The target was a bacterial plasmid maintenance system antidote protein of the XRE family.

Target sequence: MNKREIPLIHPGEILLEDWLLPLGISQYALAKAIGVPPRRINEIVKGKRAITPDTALRLAAYFNTDAQSWLNLQSHYDAEQTRAEIADELAGIHAFA

Starting minibinder: SREEEIREKVEKRKRMVRRWFENLDDEGGEFYKTLIEKLVGDLEGEDEEYVRQVKGAYEKLKKAKNEEEIKEVLREFFEEVLSSQ

Predicted starting complex, target first:
């Protein structure tokens, strides 16, 4: 059984739901504040674009967080997506003794 | 109904906080401490119990001396919110 009761969530949804909405920050205001096109933010929150190091550094500067935290969210999401995609191939890999 | 709307808001909050709980070790205590610090300045419209919980967590976070103490405060806060009616 899956230990997590909440589905795996794209880091863009975390940005929108956990940070932007509770703090009353629009996507447009964020984009202007960190110097990126609004489309970049919109695609991230819709799950169509990854949080790249460039975006992570800009978010970290704006929110006064570590950039690595944003990258960790993205890396966790990517790894779990990939795990699902290559599960059969992974089952055939035997650990190095 | 208004009762259903209140329940849905609380359940949405609990789902959000449970996500923070699950991500705490990977994202680090500083990440969620920073989020709490920002939230304490923007609690308009939230119910009084949640406001008290957030402000209480904020005060304890100011006293935490290291990453492990920060995580301990955050876990207590997350558990408190998740057990709320």

All structures and outcomes were computed, with each variant judged by a score for its predicted interface rather than by experiment.

## Variant 1: Glu27

Aspartate in place of the binder's Glu27 left the score about level. Glutamate had hydrogen-bonded to target Ser69 and Leu73 and rested against the leucine, whereas the shorter acid only grazed Ser69 and Asn72. New packing by binder Phe31 and Lys38 may have compensated.

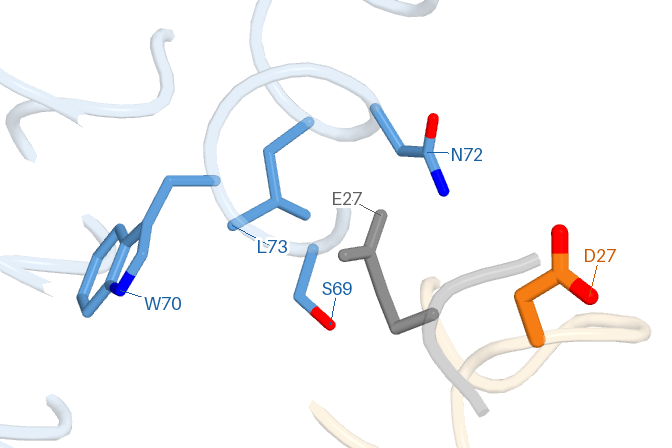
Aspartate (orange) in place of Glu27 (gray), with target Ser69, Asn72 and Leu73 in blue. Here and below, any dashes link polar atoms that lie close in one sampled model; some don't hold up in repeat predictions, and the text doesn't count them.

## Variant 2: Glu27

Serine in place of Glu27 made no real difference. It kept the backbone hydrogen bond to target Ser69 and the packing against Leu73, suggesting that the negative charge was dispensable.

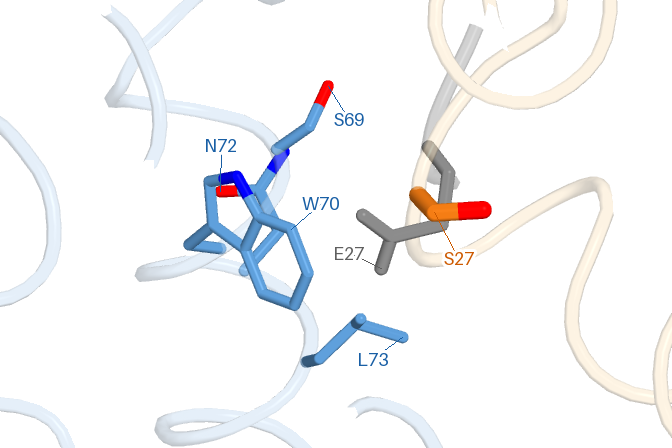
Serine in place of Glu27, with target Ser69 and Leu73.

## Variant 3: Leu35

Methionine in place of Leu35, on the binder's second helix, was inferior by the score. Leucine had lain against target Trp19, and its branched shape may suit that ring better than a flexible chain. The variant could not be positioned reliably, so this explanation remained tentative.

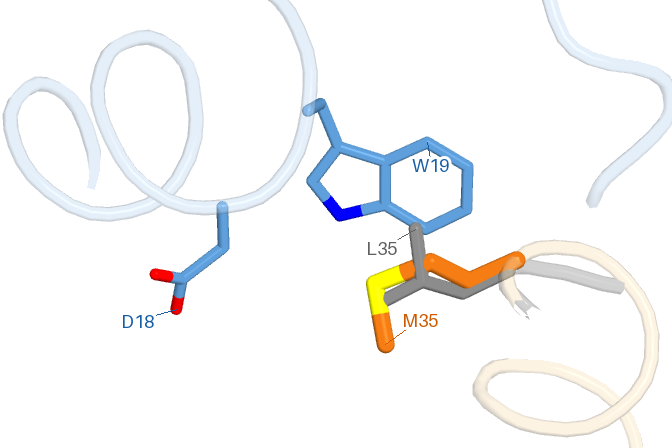
Methionine in place of Leu35, with target Asp18 and Trp19.

## Variant 4: Phe21

With arginine in place of Phe21, on the first helix, the design was superior by the score. Phenylalanine had made no lasting contact, while arginine's long, positive side chain formed a salt bridge with target Glu5, the likely source of the gain. The swap was carried forward.

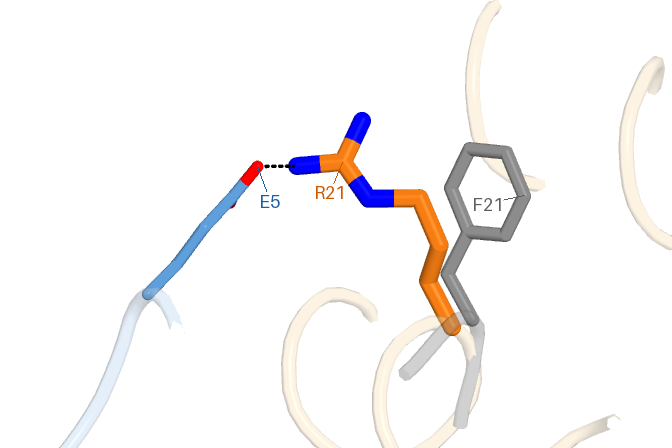
Arginine in place of Phe21, with target Glu5.

## Variant 5: Lys12 and Asp26

Tyrosine in place of Lys12, together with alanine in place of Asp26, scored as inferior to the best design so far. At position 12, a salt bridge with target Glu17 became a hydrogen bond to its backbone. Position 26 lost its backbone hydrogen bond to target Asn72. Either loss could have been responsible.

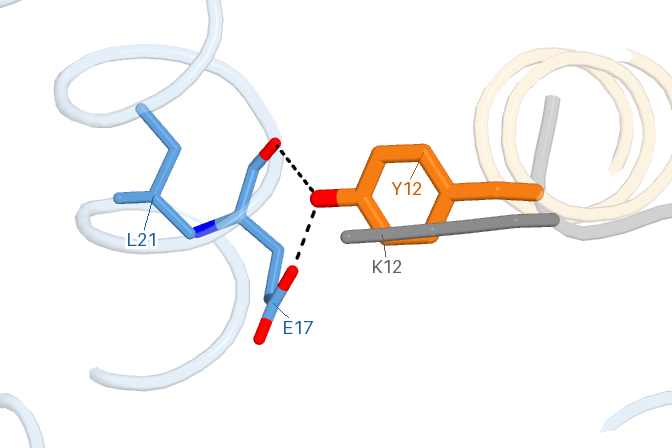
Tyrosine in place of Lys12, with target Glu17 and Leu21.

## Variant 6: Asp26 and Lys38

Isoleucine in place of Asp26 and tyrosine in place of Lys38 proved superior by the score, and both were kept. Isoleucine retained the backbone bond to target Asn72 and added packing against Asn72, Leu73 and His76. Tyrosine, like lysine, touched target Trp19, Leu23 and Phe63 and bonded to the Phe63 backbone.

Uncharged side chains plausibly suited these largely nonpolar patches, though neither swap could be credited alone. The gain came even as binder Lys12 and Glu22 lost their salt bridges.

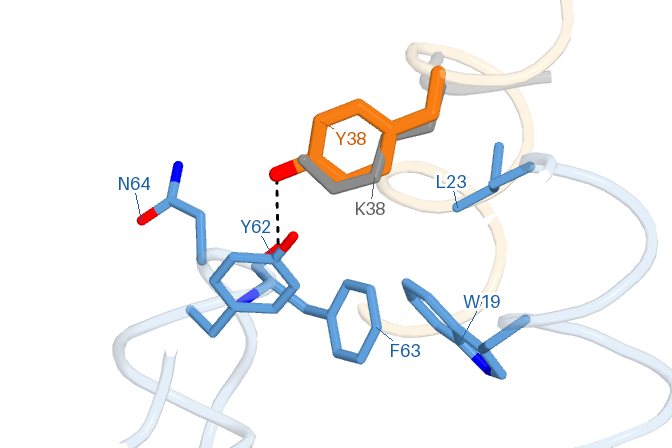
Tyrosine in place of Lys38, with target Trp19, Leu23 and Phe63.

## Variant 7: Glu22

Tyrosine in place of Glu22 roughly tied with the best design so far. It removed a negative charge near target Glu5, hydrogen-bonded to Arg4 and His76, and leaned on Ile6. Losing glutamate's own contacts and some packing by binder Arg19 may have cancelled any benefit.

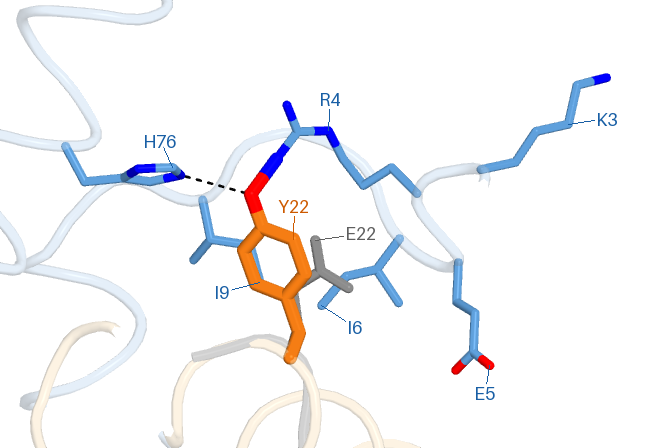
Tyrosine in place of Glu22, with target Arg4, Glu5, Ile6 and His76.

## Variant 8: Asn23 and Leu39

Combining glutamate in place of Asn23 with glycine in place of Leu39 gave a variant far inferior by the score. Asparagine had packed against target Leu73, which glutamate only brushed, and glycine gave up leucine's light contact with target Pro22 and Leu23. A charge beside nonpolar residues can be costly and glycine tends to destabilize helices, so either swap may have hurt.

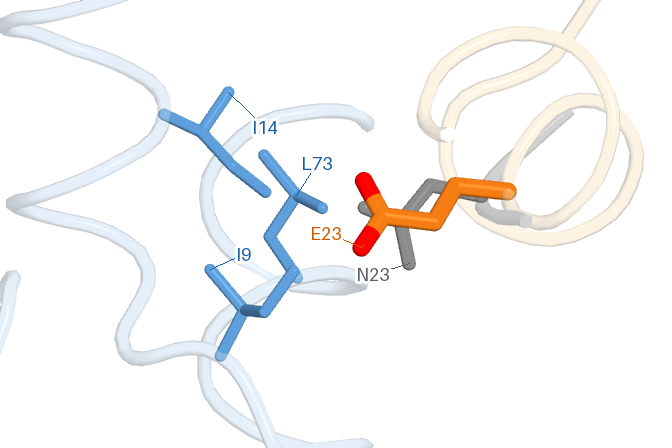
Glutamate in place of Asn23, with target Ile14 and Leu73.

## Variant 9: Glu27

Aspartate in place of Glu27, now tested on the updated design, was again neutral. Both acids made a backbone hydrogen bond to target Ser69 and sat against Leu73, so shortening the side chain altered little.

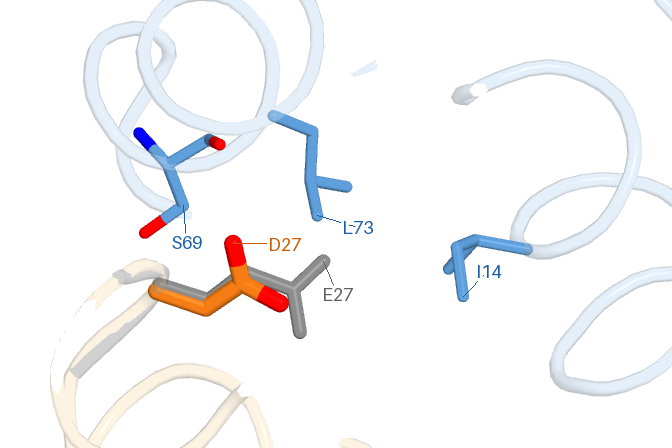
Aspartate in place of Glu27, with target Ile14, Ser69 and Leu73.

## Variant 10: Glu27

Alanine in place of Glu27 was far superior by the score and joined the best design so far. The contacts with target Ser69 and Leu73 persisted. Binder Phe31 also reached that leucine, but it had done so in variants 1 and 2 without benefit.

The contacts therefore did not explain the gain. A nonpolar side chain may have suited the surroundings of target Leu73 better than an acid or serine, although serine was tested on an earlier design.

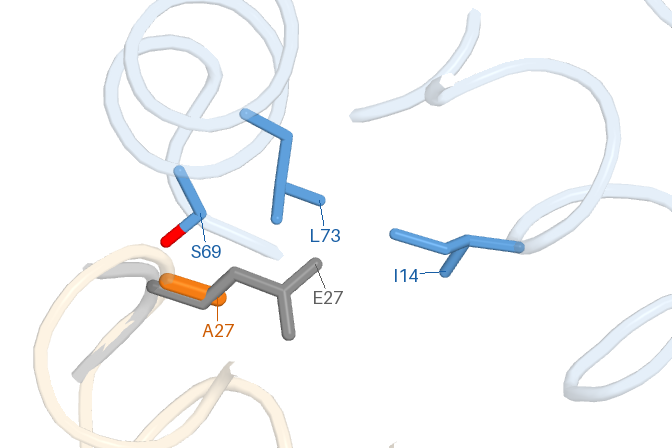
Alanine in place of Glu27, with target Ser69 and Leu73.

## Variant 11: Arg19

Phenylalanine in place of Arg19 made the design far inferior by the score. The ring preserved packing against target Ile9 and reached Glu13, but could not replace the salt bridge to Asp18. This acidic stretch of the target probably needed a positive partner.

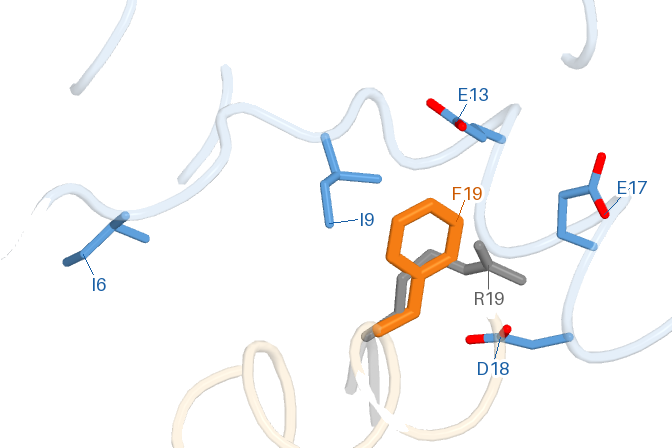
Phenylalanine in place of Arg19, with target Ile9, Glu13 and Asp18.

## Variant 12: Leu39

With phenylalanine in place of Leu39, the score hardly moved. Both side chains covered target Pro22 and Leu23, so the larger hydrophobic group apparently offered nothing extra.

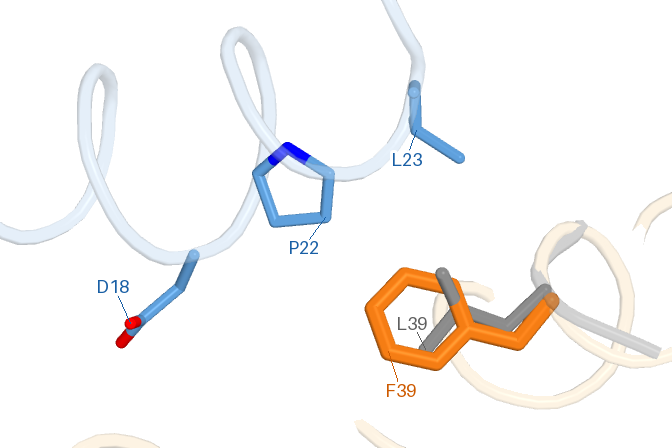
Phenylalanine in place of Leu39, with target Pro22 and Leu23.

## Variant 13: Ala27

Valine in place of Ala27 was on a par with the best design so far. It kept alanine's contacts and added packing against target Ser69, while binder Phe31 and Thr34 lost some of theirs. Alanine stayed, but the tie fitted a preference for small nonpolar residues here.

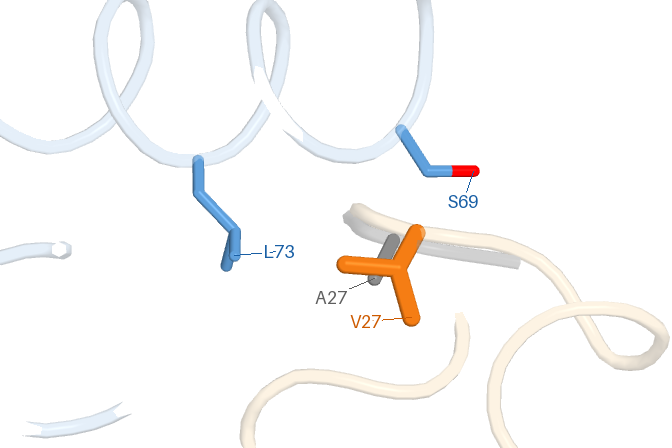
Valine in place of Ala27, with target Ser69 and Leu73.

## Variant 14: Tyr38

Histidine in place of Tyr38 scored about the same. The smaller ring no longer packed against target Trp19, yet still met Leu23 and bonded to the Phe63 backbone, which seemed sufficient.

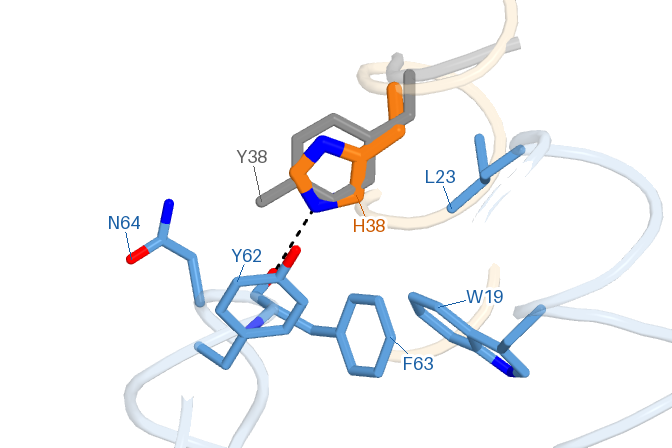
Histidine in place of Tyr38, with target Trp19, Leu23 and Phe63.

## Variant 15: Arg18 and Ile26

Tryptophan in place of Arg18, paired with asparagine in place of Ile26, brought no clear change. Arginine had lacked a stable partner, whereas tryptophan settled against target Ile6 and Ile9. Asparagine kept the backbone bond to target Asn72 but packed only against His76. A gain and a loss may have balanced, or both swaps may have mattered little.

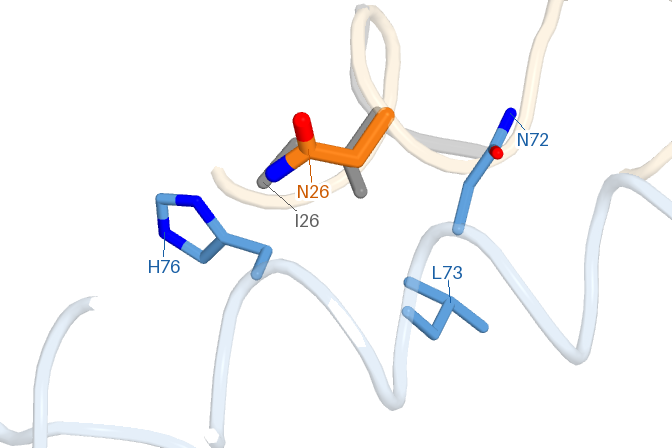
Asparagine in place of Ile26, with target Asn72, Leu73 and His76.

## Variant 16: Glu22

Tyrosine in place of Glu22, this time alongside binder Ala27, again left the score essentially unchanged. Glutamate by now only skimmed target Ile6. Tyrosine packed against target Ile6 and Ile9 and hydrogen-bonded to His76, a reminder that added contacts need not improve a design.

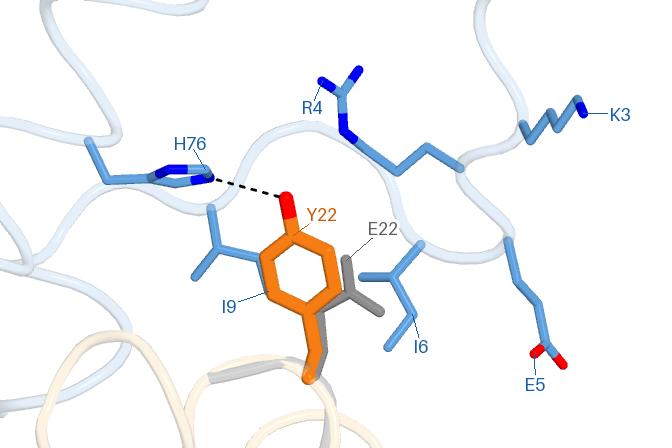
Tyrosine in place of Glu22, with target Ile6, Ile9 and His76.

## Variant 17: Glu22

Phenylalanine in place of Glu22 was comparable to the best design so far. It met target Ile6 more fully than glutamate had, but lacked tyrosine's hydroxyl for bonding to His76. The position appeared tolerant, and glutamate remained.

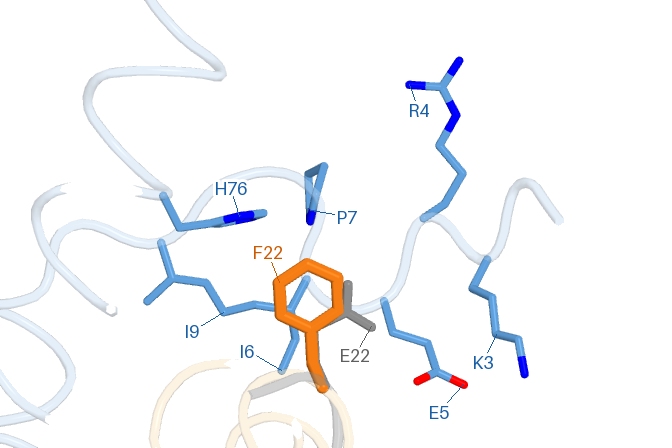
Phenylalanine in place of Glu22, with target Ile6, Ile9 and His76.

## The final design

The best design overall carried Arg21, Ile26, Ala27 and Tyr38. It was far superior to the start by the score, and its interface was predicted with confidence.

Final sequence: SREEEIREKVEKRKRMVRRWRENLDIAGGEFYKTLIEYLVGDLEGEDEEYVRQVKGAYEKLKKAKNEEEIKEVLREFFEEVLSSQ

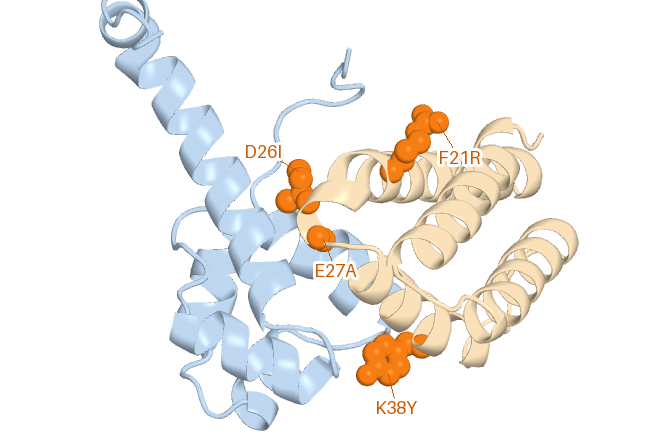
The final complex, with the target pale blue, the binder pale orange and the side chains that differ from the start as orange spheres.

## What the predictions favored

On the binder's first helix, the predictions favored a small nonpolar residue at position 27, alanine or valine, beside target Ser69 and Leu73. They also favored arginine at 19, paired with target Asp18, and at 21, although the latter's salt bridge was not among the final contacts. Ile26 lay against target Asn72, Leu73 and His76, but was favored only as a pair with Tyr38. Binder Met16 and Trp20, never varied, packed against target Asp18.

The second helix covered the hydrophobic patch around target Trp19, partly through binder Phe31 and Thr34, also never varied. Here the predictions supported leucine at 35, tyrosine or histidine at 38 to bond with the backbone of target Phe63, and leucine or phenylalanine at 39.

The swaps to avoid were phenylalanine at 19, an acid at 27 and methionine at 35, along with the pairings of Tyr12 with Ala26 and Glu23 with Gly39. Aromatic residues at 22 brought no predicted advantage.